A phenylalanine, set in a loop between two cysteines, marks this site on the target, a bacterial YgiT-type zinc finger domain-containing protein.

Target sequence: MSDPCPFCGHQQMDSKQVEYIHRSGEQLMVVTEVPCLECEFCGERYFEAKVLKRIEADFEAIQSGARKPVKTIQAPVEAYSSL

Starting minibinder: GHFHAMLPLTIKSDGSYTLTVKDEDGTVTLSDDVKREIVSILKERSESETLIKFTFTDDNGDTYTAYAPRQESHSDLRFIIYLEKID

Modelled complex:
């Protein structure tokens, strides 16, 4: 029997693959198709620790130049006060 | 690596917090001082990081690596903190 949702207590989780945006300061890394469990009731998402460790390690490897990303994108940055 | 414990954490807007230790063996012991340190780190770094990795030493002298993903579905600041003991 799986553990209930640690925040709302519901016991039904959906297995999904989602987009995960890893952010550290001004650096972003988009990771697609990340497996998670999503609480069917409250929508909280839970990632296995091994998944999180892999994402963090990949981010550090890209930052150090030990690995190149699959691709890159450009994202405009806007201040609301300038709109 | 096997995770030693899981700590659900909620930090409310008034600064109060609830930190739960899910460790059936009871091997992780967190003093109020260590808990406040963890909360301070996560509160400060959550504005710029979605997965916060840090180390701390508990009152028994055991050192842990913590992995704390920000949970995003609620207005309170929430984390599930995974602890891995450092040899």
């Amino acid at each position: 029997m799986s553990d209930p949702c640690p925040f709302c207590g519901h016991q039904q989780m959906d297995s999904k693959q989602v987009e995960y945006i890893h952010r550290s300061g001004e650096q972003l890394m988009v990771v697609t198709e990340v497996p998670c469990l999503e609480c069917e009731f409250c929508g909280e998402r839970y990632f296995e620790a091994k998944v999180l460790k892999r994402i963090e390690a990949d981010f550090e490897a890209i930052q150090s130049g030990a690995r190149k990303p699959v691709k890159t994108i450009q994202a405009p940055v806007e201040a609301y006060s300038s709109l | 690596g096997h995770f030693h414990a899981m700590l659900p954490l909620t930090i409310k807007s008034d600064g109060s917090y609830t930190l739960t230790v899910k460790d059936e063996d009871g091997t992780v012991t967190l003093s109020d001082d260590v808990k406040r340190e963890i909360v301070s780190i996560l509160k400060e770094r959550s504005e710029s990081e979605t997965l916060i990795k840090f180390t701390f030493t508990d009152d028994n002298g055991d050192t842990y690596t913590a992995y704390a993903p920000r949970q995003e579905s609620h207005s309170d600041l929430r984390f599930i903190i995974y602890l891995e003991k450092i040899d």

All structures and outcomes here are computed predictions, untested by experiment. Each trial alters the incumbent, the best design so far, and is judged against it; only improvements carry forward. Swaps are always in the binder, and target residues are labelled as such.

## Trial 1

Q: Loop residue F3 rests on target A49 and K53. What happens to binding in the F3I variant?

A: It likely stays put. Isoleucine keeps only target A49, suggesting that the ring's reach to target K53 is dispensable.

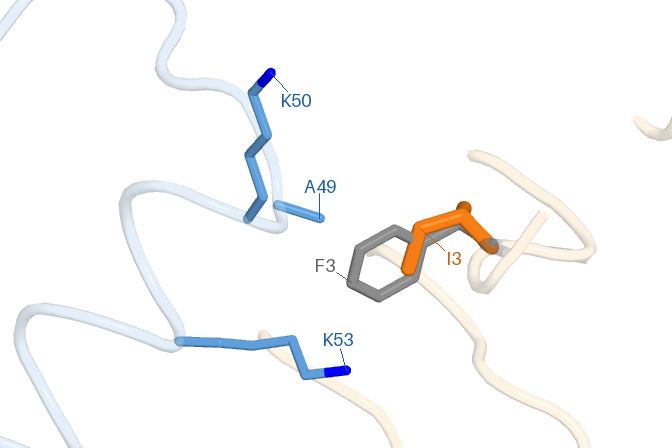
F3I beside target A49 and K53, with the old side chain gray, the new one orange and target residues blue. These views use one predicted model apiece and draw its polar contacts as dashes; the text goes by what most predictions agree on, which may be fewer bonds.

## Trial 2

Q: Y82, on strand 5, touches target A49 and L52 and hydrogen-bonds to the backbone of target F47. Is Y82R a gain-of-affinity swap?

A: No, predicted affinity falls sharply. The variant cannot be placed reliably, so its contacts are unknown. A charge may suit this nonpolar patch poorly.

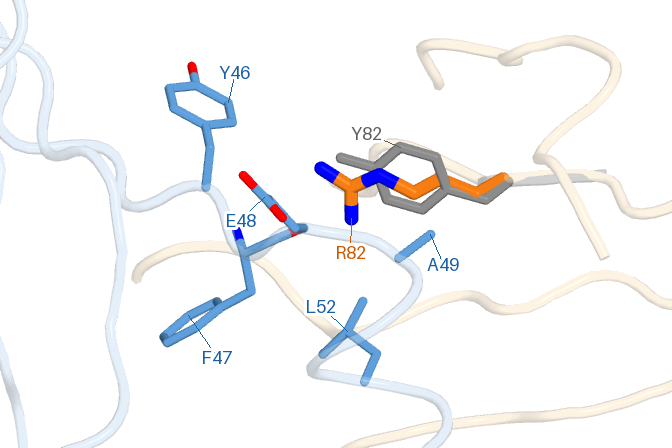
Y82R overlaid on the earlier design's pose, near target F47, A49 and L52.

## Trial 3

Q: E84, on strand 5, forms a salt bridge with target K53. Briefly: E84D and binding?

A: Little predicted effect. Aspartate keeps the bridge, so the shorter acid seems sufficient, although binder K53 loses its own bridge to target E56.

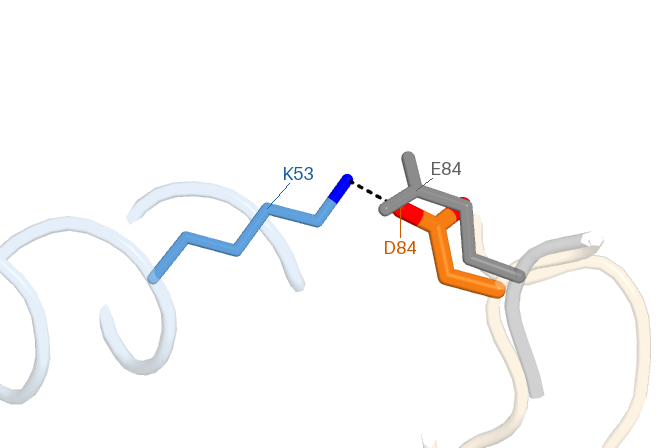
E84D beside target K53.

## Trial 4

Q: Loop residue S73 only grazes target E44. Is S73K expected to keep, gain or lose binding?

A: It is likely to gain a great deal, and becomes the incumbent. K73 lies against target G43 and E44, with a backbone hydrogen bond to the latter. Its reach and positive charge plausibly suit this acidic spot, though no salt bridge appears.

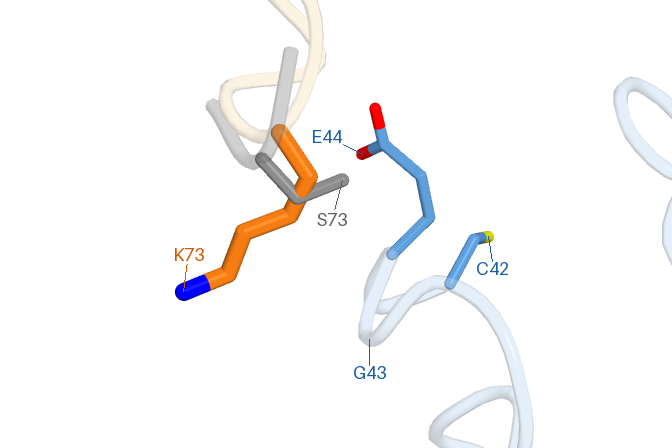
S73K beside target G43 and E44.

## Trial 5

Q: Binder K53, on strand 3, salt-bridges target E56. Loop residue Q71 touches target F7 and Y46 and hydrogen-bonds to target E44 and the target R45 backbone. How does K53R/Q71H change affinity?

A: It probably lowers it greatly. R53 keeps the bridge, while H71 meets target E44 and R45 without either hydrogen bond. Those lost bonds may be responsible, but neither swap is tested alone.

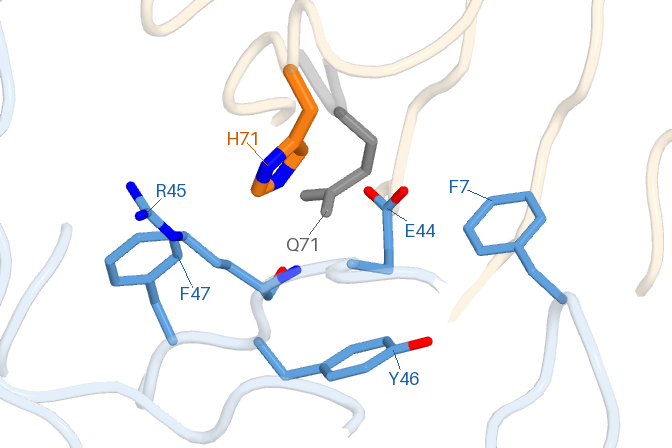
Q71H among target F7, E44, R45 and Y46.

## Trial 6

Q: Q71 hydrogen-bonds to target E44 and the backbone of target R45. What happens to binding in the Q71L variant?

A: It likely goes down. Leucine sits against target F7, E44 and Y46, but its side chain cannot hydrogen-bond. Packing alone apparently does not replace the amide.

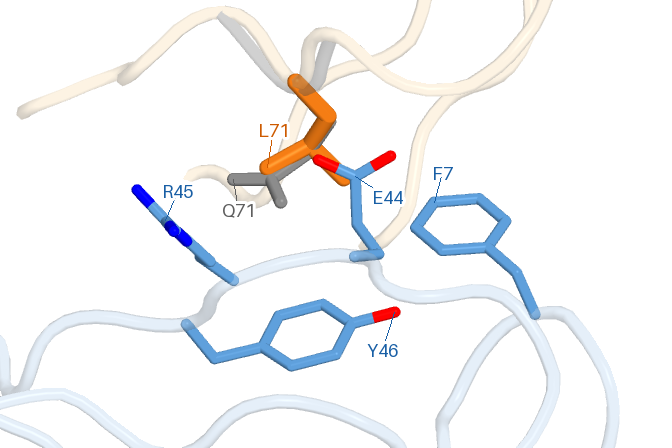
Q71L among target F7, E44, R45 and Y46.

## Trial 7

Q: K73 contacts target G43 and E44. Is K73Y a gain-of-affinity swap?

A: No, modelled affinity drops steeply. Tyrosine instead touches and hydrogen-bonds to target R45, while binder Q71 leaves target F7 and Y46. The bulky ring may unsettle the loop.

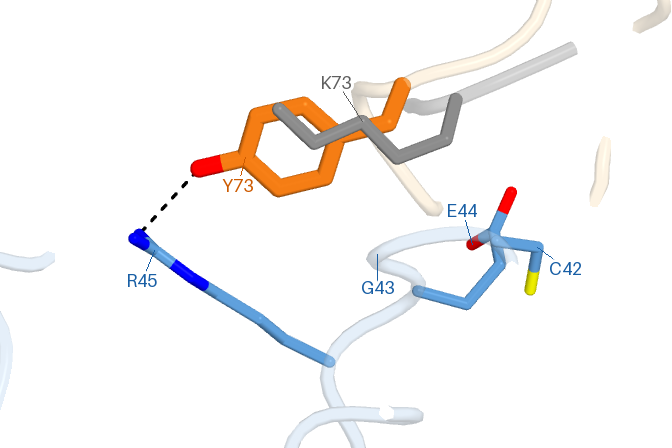
K73Y near target G43, E44 and R45.

## Trial 8

Q: F79, on strand 5, hardly reaches target F7. Briefly: F79L and binding?

A: The swap is predicted to impair it severely. Leucine only skims target F7 and E44, so direct contacts explain little. Other contacts shift, hinting that the ring supports the binder's own fold.

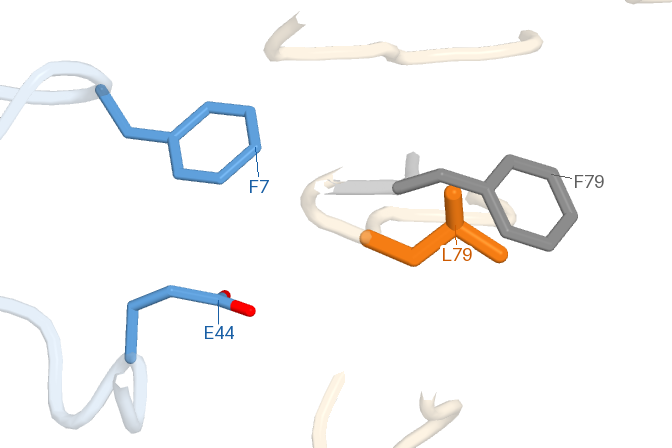
F79L near target F7 and E44.

## Trial 9

Q: Loop residue T50 hydrogen-bonds to the backbone of target I21 and R23. Is T50D expected to keep, gain or lose binding?

A: It is likely to lose heavily. Aspartate keeps the backbone pairing with target R23 and adds a salt bridge there, but both side-chain hydrogen bonds to the target backbone vanish. This position seems to need a donor, which a carboxylate lacks. Binder R70 also approaches the like-charged target R23.

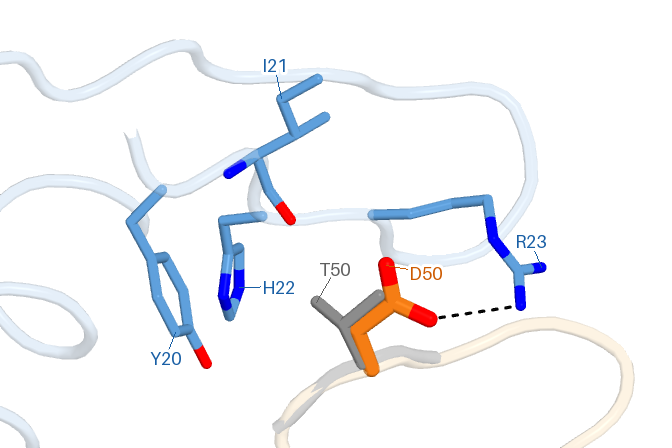
T50D beside target I21, H22 and R23.

## Trial 10

Q: R78, on strand 5, leans on target F7. How does R78K change affinity?

A: It probably lowers it greatly. Lysine still touches target F7, but binder Q71 loses target Y46 and binder E72 loses its backbone hydrogen bond to target E44. Arginine may brace that loop in a way charge alone cannot.

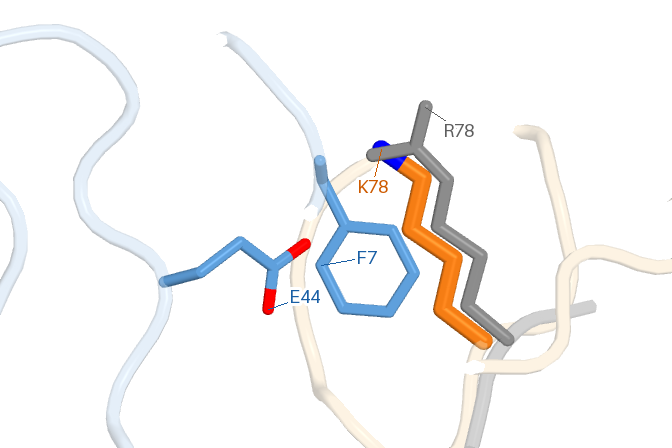
R78K near target F7 and E44.

## Trial 11

Q: K73 lies along target G43 and E44, with a backbone hydrogen bond to the latter. What happens to binding in the K73L variant?

A: It likely goes far down. Leucine touches both residues, but binder positions 72 and 73 lose their backbone hydrogen bonds to target E44. With serine and tyrosine also inferior, lysine's charge or flexibility probably helps seat the loop.

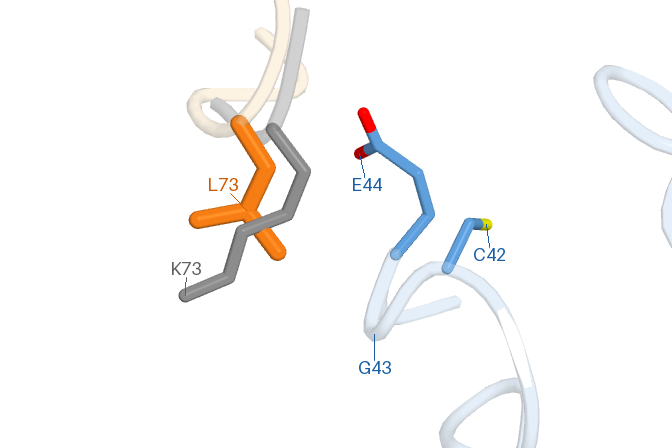
K73L beside target G43 and E44.

## Trial 12

Q: T10, on strand 1, just brushes target F7. Is T10M a gain-of-affinity swap?

A: No, computed affinity is much lower. Methionine settles against target F7, but binder Q71 loses target F7 and Y46. The longer side chain may crowd out a more useful contact.

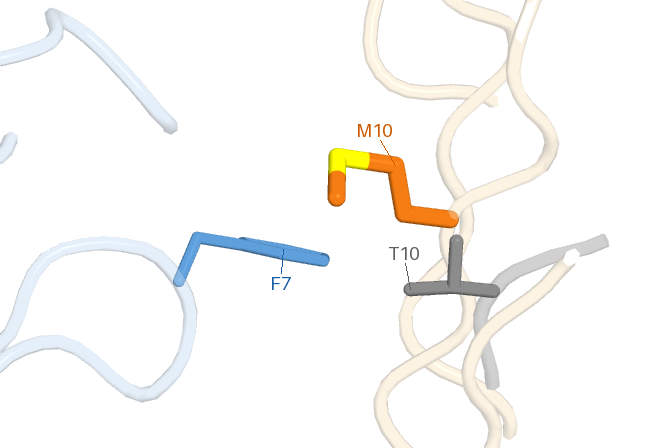
T10M beside target F7.

## Trial 13

Q: Binder K53 pairs with target E56, and I80, on strand 5, nestles against target P6, F7 and Y46. Briefly: K53E/I80T and binding?

A: The pair is predicted to impair it badly. E53 puts a like charge near target E56, and T80 retains only target Y46. Repulsion and lost hydrophobic contact could both contribute, in unknown shares.

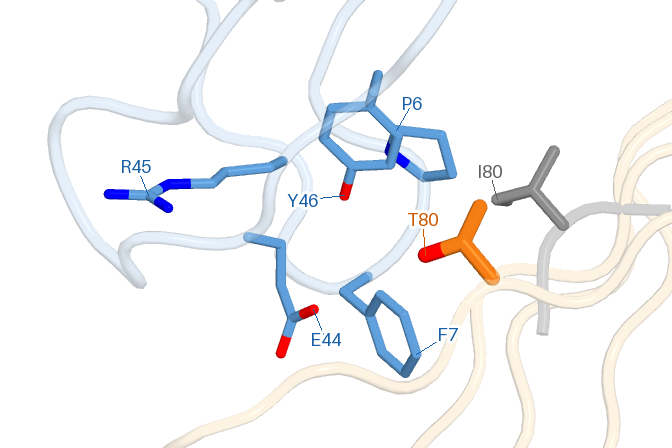
I80T among target P6, F7 and Y46.

## Trial 14

Q: F3 meets the target helix at A49 and K53. Is F3Y expected to keep, gain or lose binding?

A: It is likely to lose binding. Tyrosine retains only target A49, but so does the tolerated isoleucine, so that loss is no clear explanation. The added hydroxyl may be unwelcome here.

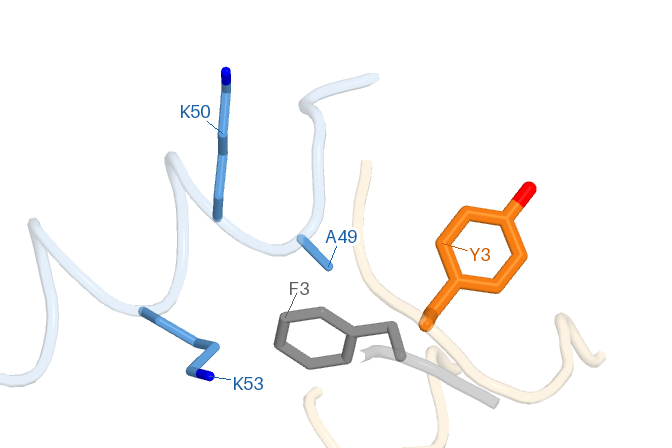
F3Y beside target A49 and K53.

## Trial 15

Q: P69, on strand 4, touches target L52. How does P69Q change affinity?

A: It probably raises it, and this variant becomes the incumbent. Glutamine keeps target L52, adds target F47 and hydrogen-bonds to the target R45 backbone. Its longer, polar side chain apparently outweighs binder Q71's loss of both hydrogen bonds.

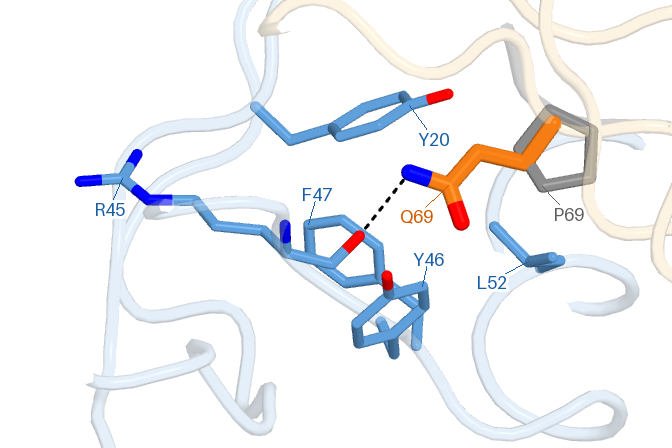
P69Q among target R45, F47 and L52.

## Trial 16

Q: Q69 now touches target F47 and L52 and bonds to the target R45 backbone. What happens to binding in the Q69W variant?

A: It likely falls sharply. Tryptophan contacts target Y46, F47 and L52 but gives up the hydrogen bond, and binder K53, Y67 and E84 lose packing against the target helix. The ring may be too bulky.

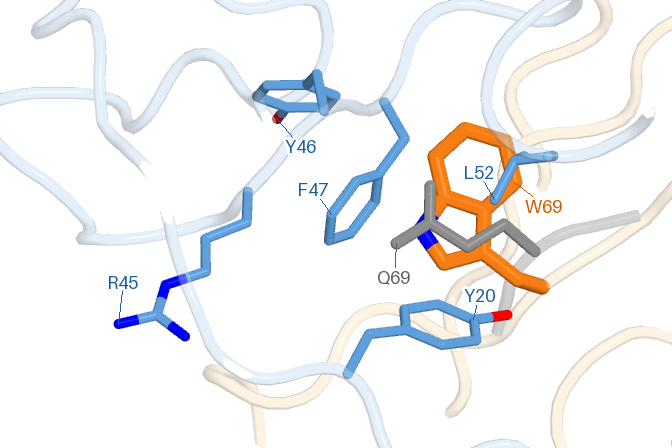
Q69W among target Y46, F47 and L52.

## Trial 17

Q: D62, on strand 4, has no lasting contact with the target. Is D62N a gain-of-affinity swap?

A: No, predicted affinity is about unchanged. Asparagine does not engage the target either, which presumably explains why the charge matters little.

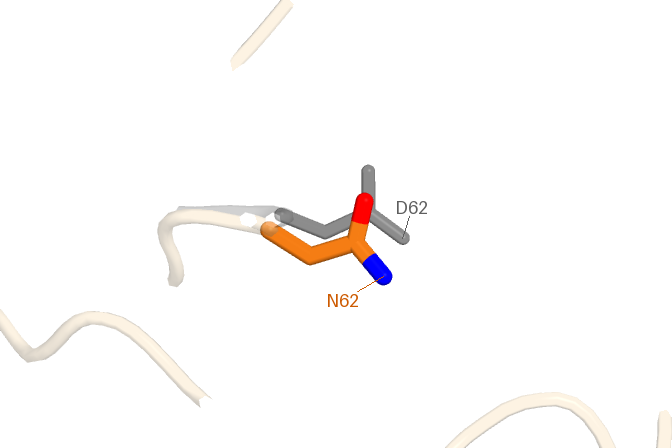
D62N, with no target residue close enough to draw.

## Trial 18

Q: S48, in helix 1, pairs backbone to backbone with target G25, and T50 bonds to the backbone of target I21 and R23. Briefly: S48D/T50N and binding?

A: The pair is predicted to improve it, giving a new incumbent. Both positions keep their hydrogen bonds, and N50 adds contact with target H22. Binder Q71 regains its two bonds, while Q69 loses its bond to target R45. Asparagine, unlike aspartate, can donate hydrogen bonds, which may explain its fit, but neither swap can be credited alone.

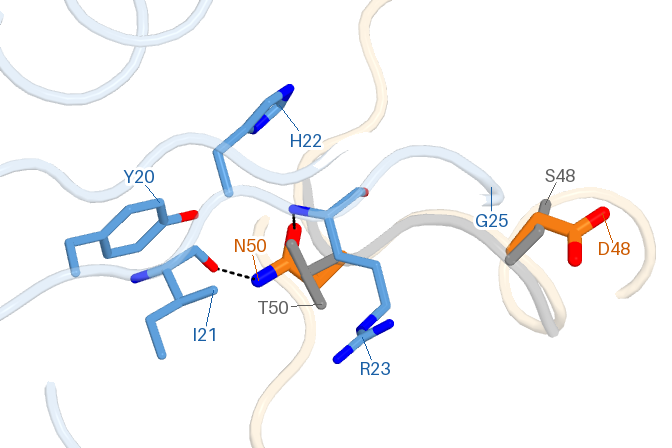
S48D/T50N beside target I21, H22, R23 and G25.

## What this target wants

The best design carries S48D/T50N/P69Q/S73K. It is predicted to bind far better than the start, with a confidently modelled interface.

Final sequence: GHFHAMLPLTIKSDGSYTLTVKDEDGTVTLSDDVKREIVSILKERSEDENLIKFTFTDDNGDTYTAYAQRQEKHSDLRFIIYLEKID

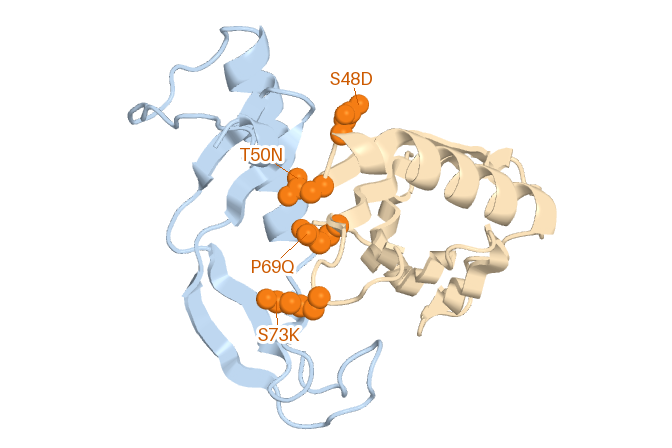
The final complex, with the target pale blue, the binder pale orange and side chains that differ from the start as orange spheres.

The predictions favor hydrogen-bonding partners for the target's strands. Binder position 50 suits a donor, threonine or asparagine, facing target I21 and R23. Glutamine is preferred at 71, bonding to target E44 and R45, and at 69, where it ends up bonded to target Y20 and resting on target F47 and L52. Lysine at 73, beside target G43 and E44, brings the largest predicted gain.

They also favor covering the nonpolar patches, with I80 and R78 against target F7 and Y82 against target A49 and L52. Opposite charges line the target helix: binder K53 faces target E56 and E60, and either acid at 84 faces target K53. Position 3 accepts phenylalanine or isoleucine but fares worse with tyrosine.

The predictions disfavor aspartate at 50, arginine at 82, tryptophan at 69, methionine at 10, leucine at 71 or 73, tyrosine at 73, and the pairs K53R/Q71H and K53E/I80T. Even the conservative R78K and F79L are costly, perhaps because the original side chains hold other contacts in place.